Engineer: How does a helical binder cover a surface where greasy side chains sit among acids and bases? That is the problem posed by this beta-lactamase-inhibitor-like PepSY-like domain-containing protein from unclassified Verrucomicrobiae.

The target sequence is: MVTGLAPAVWAGEESSKELPDAVRSRVSENLGGGHVDDIKVIRIDERRLYLVEIDLPGPRERKLHITGEGILLKIVDKLRLPDLPPATRPVVDPILANKGRFDGADKVTTNGRVEYHVEFDLPGRVELVLVLSESGEVISRREEANL

The starting minibinder, 81 residues long, is: MNVEELKEEVIEIIKIAVALLRKSPKDSETYEAALTLISDAFELLDEIDKGEVSIEDAAEKIKELKKILDELEKEVEKEQQ

The two are predicted to dock like this:
């Protein structure tokens, strides 16, 4: 329980057996051959939000953000470098060739829109965060020092 | 900045996002964006609590959430006009 919030807003753990039917169905549709690892519930007044962690084969990690009515707000798939779409490689490959070190990537799906969030450690203790479209267009670029 | 200060900042983001959620028409773009922001903020709170994120990484994630919150506030204001 988070003490700095009003009584009508709190978060807790949840079991798969206690999920509303609509949420259970949405999770089942998105299991991807994996299994549920963890469920967190957030209550906001009479509303519920479910954060579902799935262990995918491969192994990979998937996170789902689902409303109590079964609306899938967000999917986050953790990716390895080979999992990035070929269309992103013209942006990614030069960074690797210039001594950038791949630090992780997420495929983020929000309301049907897909973005790839890719992180690199660059020389000089600089961290680079790119957000790329499926076609490899750079949506945003951020560099952060001293990480 | 320390863990408690980081958590207080995330809690403040949640409070504002909940207020924006309450103002948003159900099932509108701003309604769903507010829910997404709240879920992201609670996830960050959990990571901070469990020590799964560094203080520097948490601070950068907070900055990102604040940017999204500012954009959401502007969109909600537009809907009120």
């Amino acid at each position: 329980m988070v003490t700095g919030l009003a009584p009508a807003v709190w978060a807790g753990e949840e079991s798969s057996k206690e999920l509303p039917d609509a949420v259970r169905s949405r999770v089942s549709e998105n299991l991807g051959g994996g299994h549920v690892d963890d469920i967190k519930v957030i209550r906001i007044d009479e509303r519920r939000l479910y954060l579902v962690e799935i262990d995918l084969p491969g192994p990979r990690e998937r996170k789902l953000h689902i409303t109590g009515e079964g609306i899938l707000l967000k999917i986050v798939d953790k990716l390895r470098l080979p999992d990035l779409p070929p269309a992103t490689r013209p942006v990614v490959d030069p960074i690797l060739a210039n001594k950038g070190r791949f630090d992780g990537a997420d495929k983020v799906t929000t309301n049907g829109r897909v973005e790839y969030h890719v992180e690199f450690d660059l020389p000089g203790r600089v961290e680079l965060v790119l957000v790329l479209s499926e076609s490899g267009e750079v949506i945003s670029r951020r560099e952060e020092a001293n990480l | 900045m320390n863990v408690e200060e980081l958590k207080e900042e995330v809690i403040e983001i949640i409070k504002i996002a909940v207020a924006l959620l309450r103002k948003s028409p159900k099932d509108s773009e701003t309604y769903e964006a507010a829910l997404t922001l709240i879920s992201d903020a609670f996830e960050l709170l959990d990571e901070i609590d469990k020590g799964e994120v560094s203080i520097e990484d948490a601070a950068e994630k907070i900055k990102e959430l604040k940017k999204i919150l500012d954009e959401l506030e502007k969109e909600v204001e537009k809907e009120q006009q």

Analyst: The site is mostly strands, with a loop near the target's N-terminus, and binder helices 1, 2 and 3 all reach it. Every complex here is a model, and every outcome is predicted rather than measured.

Engineer: Take the start as the incumbent, the best design so far. What does E32→I do?

Analyst: It is predicted to improve binding and is carried forward. The helix 2 glutamate lies against target L73, while isoleucine grazes target I71, L73 and N111. Removing a charge from beside nonpolar residues plausibly helps. Binder E47 also gains a salt bridge to target K63.

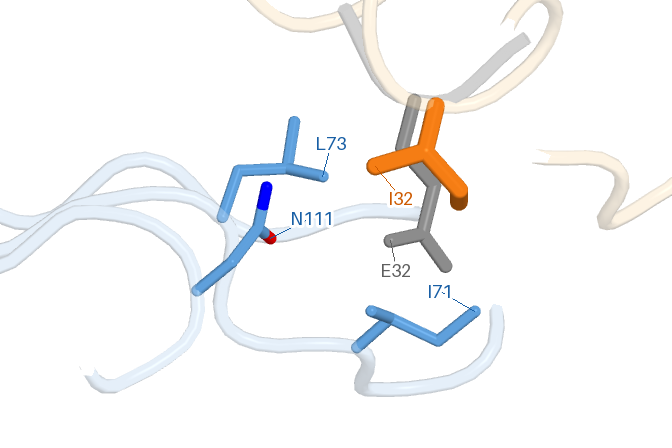
E32→I beside target I71, L73 and N111, with the old side chain gray, the new one orange and target residues blue. In every panel, a dashed line is a polar contact in that particular model; the text goes by what most predictions agree on, which may be fewer bonds.

Engineer: What about L35→I + L45→V + E60→D?

Analyst: The calculation disfavors it, so the incumbent stays. In helix 2, I35 keeps target L49 and adds L73, while V45 loses a faint contact with target V2. In helix 3, the shorter D60 gives up a salt bridge to target R142 and sits near target E127 and E144. Repulsion may contribute, but no edit is isolated.

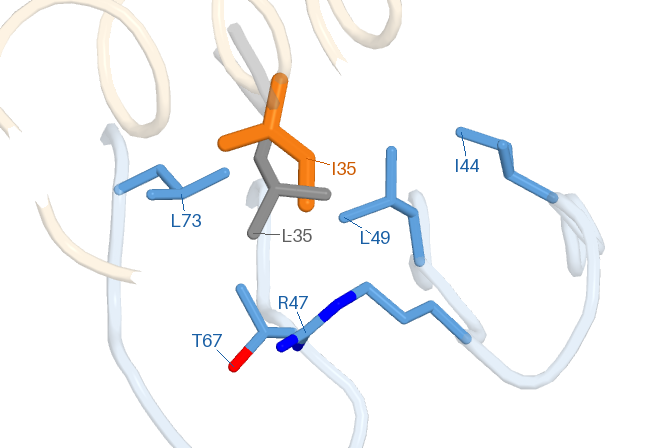
L35→I among target I44, R47, L49, T67 and L73.

Engineer: And E47→D?

Analyst: Predicted affinity is about the same, and the edit is not kept. Shortening this helix 2 acid reduces its salt bridge with target K63 to a glancing contact, suggesting that this bridge matters little.

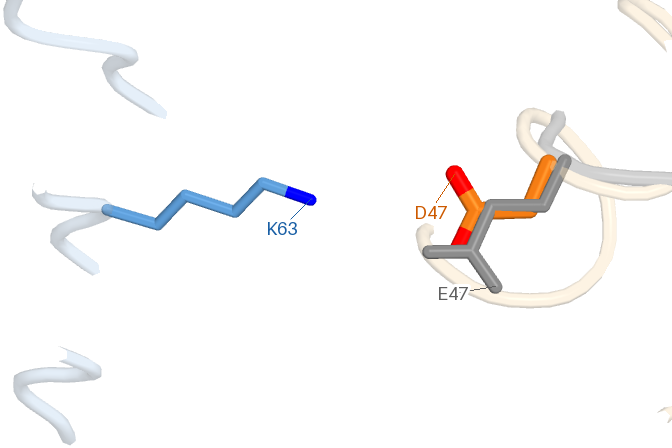
E47→D beside target K63.

Engineer: How does Y31→P + S39→A + E60→R fare?

Analyst: It is superior by the score and becomes the incumbent. In helix 2, P31 loses tyrosine's hydrogen bond to target R47, and A39 loses serine's to target H65 while nestling against H65 and L49. At binder position 60, glutamate pairs with target R142, whereas arginine bridges to target E119 and E127 and lies against V129, though R142 remains close. A base plausibly suits this acidic patch, but the credit belongs to the edits together.

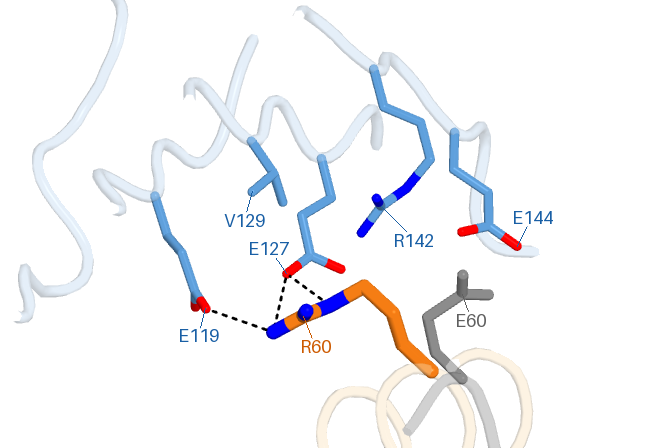
E60→R among target E119, E127, V129, R142 and E144.

Engineer: What does E56→R do in helix 3?

Analyst: The prediction hardly moves, so E56 stays. Both side chains touch target N146, and arginine adds salt bridges to target D121 and E127. The contacts do not explain why these bring no gain.

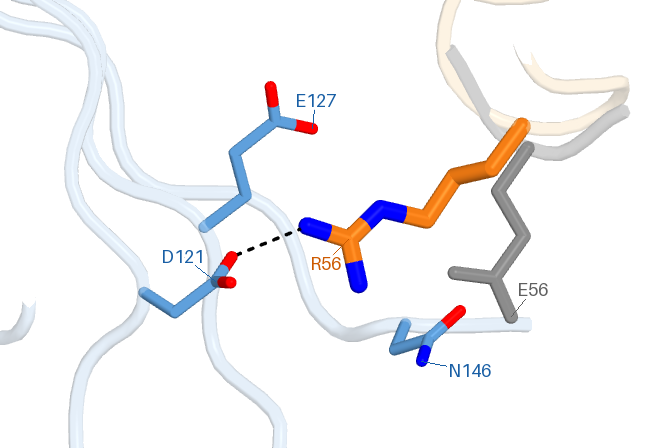
E56→R near target D121, E127 and N146.

Engineer: And K26→R, in a binder loop?

Analyst: It is level with the incumbent and is set aside. Arginine pairs with target E46 but, like lysine, sits near the positive target R47. An exposed ion pair may offer little over contact with water.

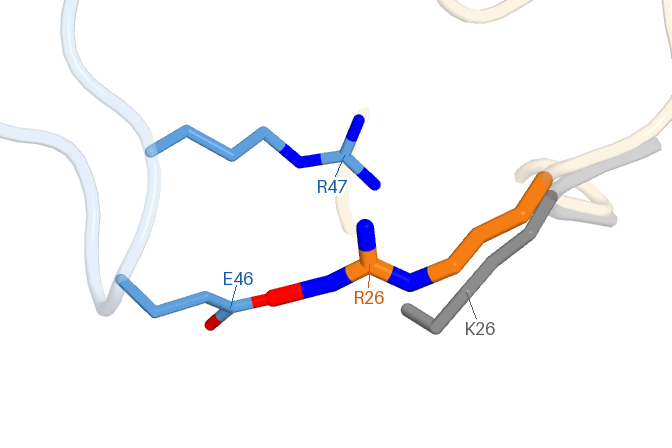
K26→R beside target E46 and R47.

Engineer: What happens with E64→A?

Analyst: Predicted binding is essentially unchanged, and the incumbent stands. Helix 3 loses its salt bridge from E64 to target R142, and binder K63 loses its bridge to target E144, which binder R60 now touches. Those pairings appear dispensable.

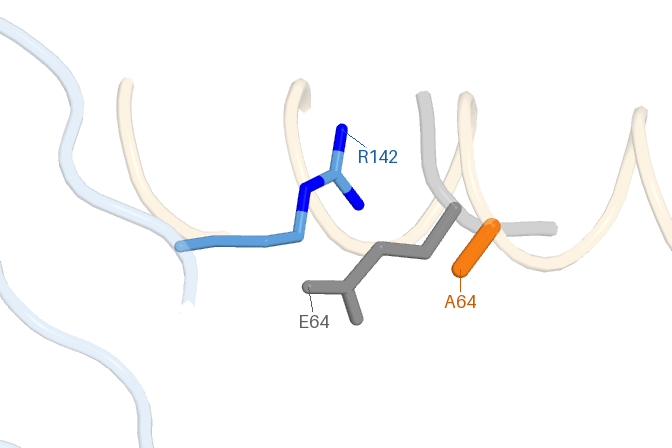
E64→A beside target R142.

Engineer: How about E9→V + I11→R + E56→R?

Analyst: The calculation has no clear preference, so none is kept. In helix 1, position 9 has no lasting target contact either way, and position 11 shifts from target V2 to L5. R56 touches target N146, as glutamate does. Binder K15 loses its hydrogen bond to the backbone of target G4, without evident net cost.

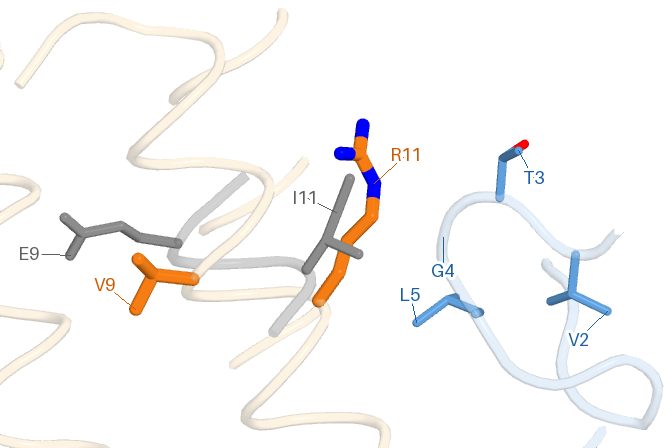
I11→R and E9→V, with target V2, T3, G4 and L5.

Engineer: What does D40→L do in helix 2?

Analyst: It brings a predicted loss and is dropped. Aspartate forms a salt bridge with target K74, whereas leucine rests on target H65. Nearby, binder E43 loses its bridge to target K63 and its contact with L51. The likely cost is disruption of neighboring ion pairs, which the new packing does not repay.

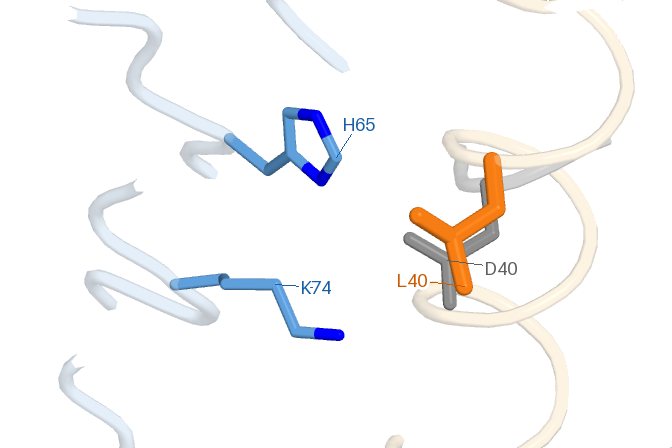
D40→L beside target H65 and K74.

Engineer: And R22→H + F42→L + R60→S?

Analyst: Predicted affinity is far lower, so the incumbent remains. In helix 1, H22 turns a salt bridge with target D45 into a hydrogen bond. The helix 2 phenylalanine spans target V2, L5, A11 and I42, but leucine reaches only I42. S60 abandons the bridges to target E119 and E127, and helix 1 also loses contacts with target G4, L5 and I44. Packing and charge pairing weaken together, so the blame cannot be divided.

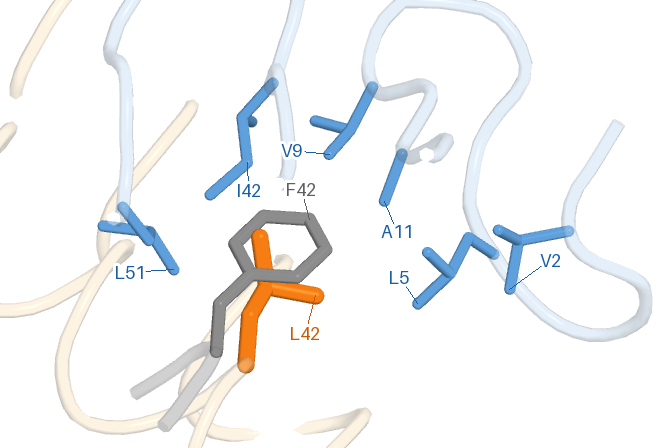
F42→L among target V2, L5, V9, A11, I42 and L51.

Engineer: What about E43→Y?

Analyst: That design is strongly disfavored and discarded. The helix 2 glutamate lies against target L51, K63 and H65, with a salt bridge to K63 and a hydrogen bond to H65. Tyrosine keeps those neighbors but replaces the polar links with a hydrogen bond to the backbone of target V52. Binder F42 also loses target V2. This spot seems to need the carboxylate as well as the packing.

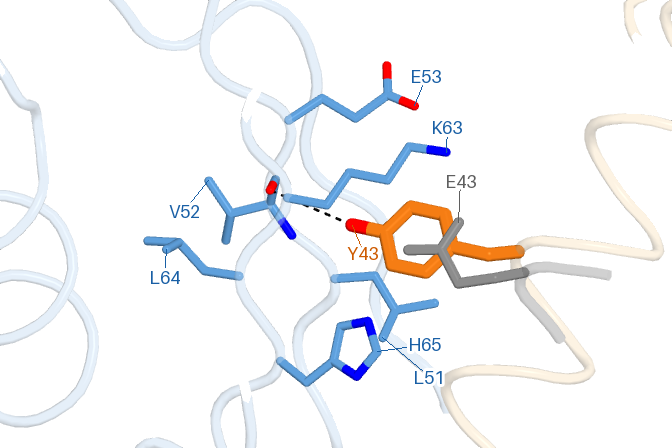
E43→Y among target L51, V52, K63 and H65.

Engineer: How does K15→T fare in helix 1?

Analyst: It is about equal by the score and is not adopted. Lysine hydrogen-bonds to the backbone of target G4 and lies along L5, while threonine only brushes L5. That backbone bond again looks optional.

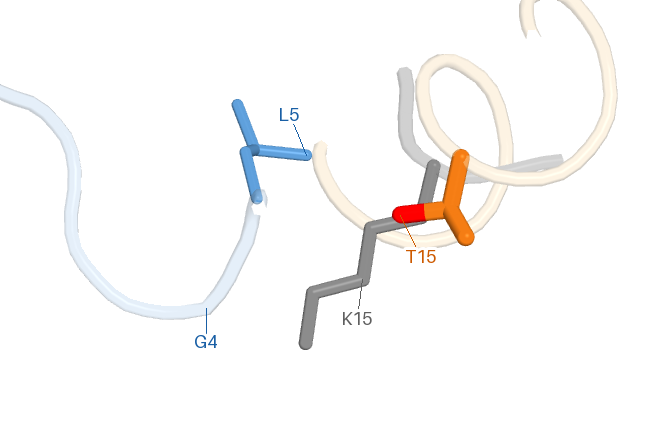
K15→T beside target G4 and L5.

Engineer: And E56→A?

Analyst: No real change is predicted, and E56 is retained. Contact with target N146 becomes faint, and binder F42 loses target V2. Since arginine is also neutral here, position 56 appears tolerant.

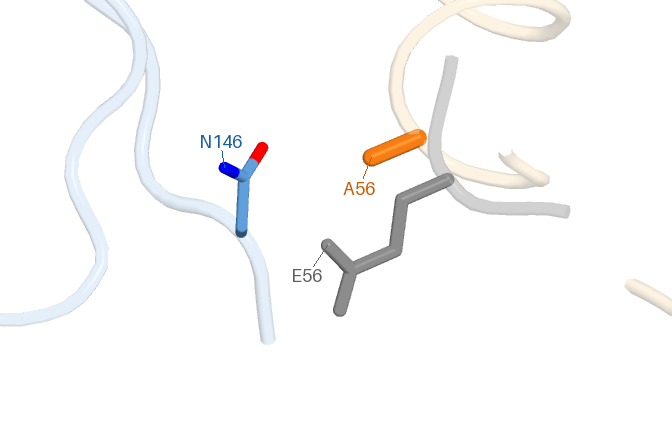
E56→A beside target N146.

Engineer: What comes of V18→K + E47→Q + R60→K?

Analyst: The combination is predicted to impair binding and is left behind. K18 keeps target I44 but loses V9, placing a charge by nonpolar surface, and helix 1 sheds contacts with target V2, G4 and L5. Q47 skims target K63, as the incumbent's glutamate does. K60 still bridges to target E127 and adds a hydrogen bond to N146, but loses E119 and V129. Either lysine could be responsible.

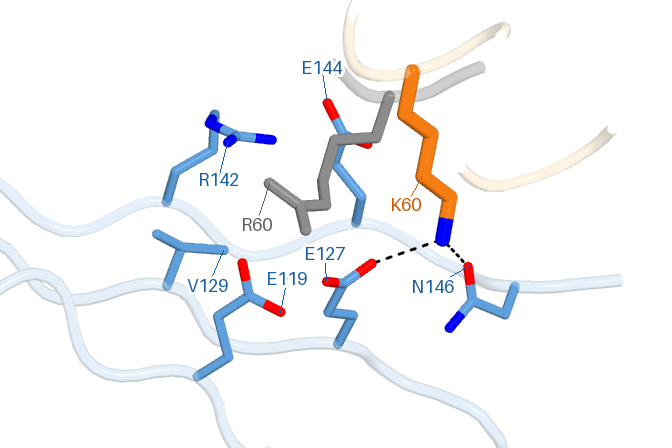
R60→K among target E119, E127, V129 and N146.

Engineer: How about R22→Y + E43→L + E56→D?

Analyst: It gives a large predicted loss, and the incumbent holds. Y22 hydrogen-bonds to target D45 in place of a salt bridge, and D56 loses target N146. L43 still touches target L51 and H65, but has neither the bridge to K63 nor the hydrogen bond to H65. That agrees with E43→Y, although the other edits may contribute.

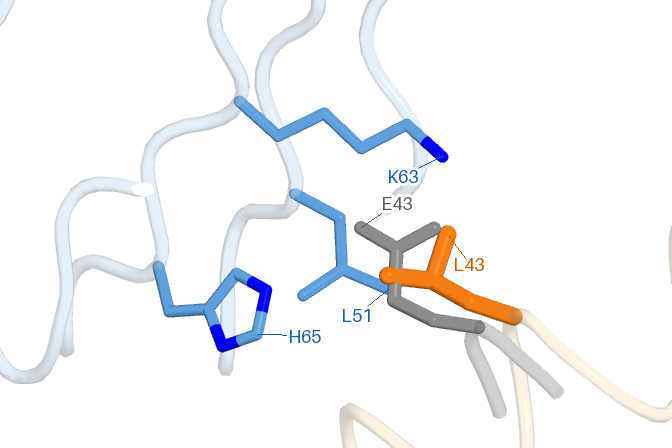
E43→L beside target L51, K63 and H65.

Engineer: And D46→M in helix 2?

Analyst: Computed binding stays about level, so D46 remains. Aspartate scarcely reaches target K40, while methionine lies against target M1 and K40. Binder F42 loses target V2, perhaps offsetting the added packing.

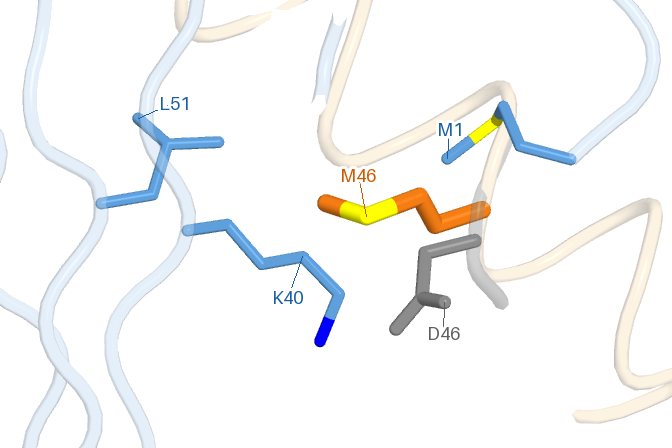
D46→M near target M1, K40 and L51.

Engineer: Which design is best overall?

Analyst: The one carrying Y31→P + E32→I + S39→A + E60→R. Its predicted affinity is far higher than the start's, and its interface is modeled with confidence.

Its sequence is: MNVEELKEEVIEIIKIAVALLRKSPKDSETPIAALTLIADAFELLDEIDKGEVSIEDAARKIKELKKILDELEKEVEKEQQ

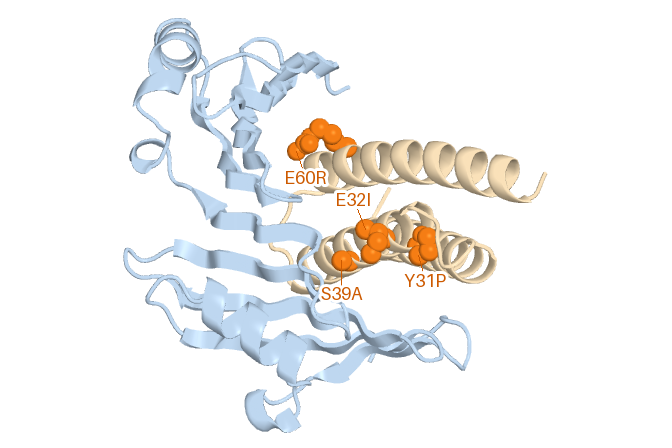
The whole final complex, with the target pale blue, the binder pale orange and side chains that differ from the start as orange spheres.

Engineer: So what does this target want from a binder?

Analyst: The predictions favor a nonpolar face bordered by matched charges. Binder V18, L21, I38, A39 and the aromatic F42 cover the surface around target L5, V9, I42, I44 and L49, and isoleucine at 32 suits target I71 and L73. Single edits support acids at binder 40 and especially 43, facing target K74 and K63 respectively. Combined edits suggest arginine at binder 60 for target E119 and E127, and at binder 22 for target D45.

The predictions argue against trading those helix 2 acids for hydrophobic bulk and, less directly, against shrinking binder F42 or charging position 18. Changes at binder 15, 26, 46, 47, 56 and 64 make little computed difference, even when they add or remove a salt bridge.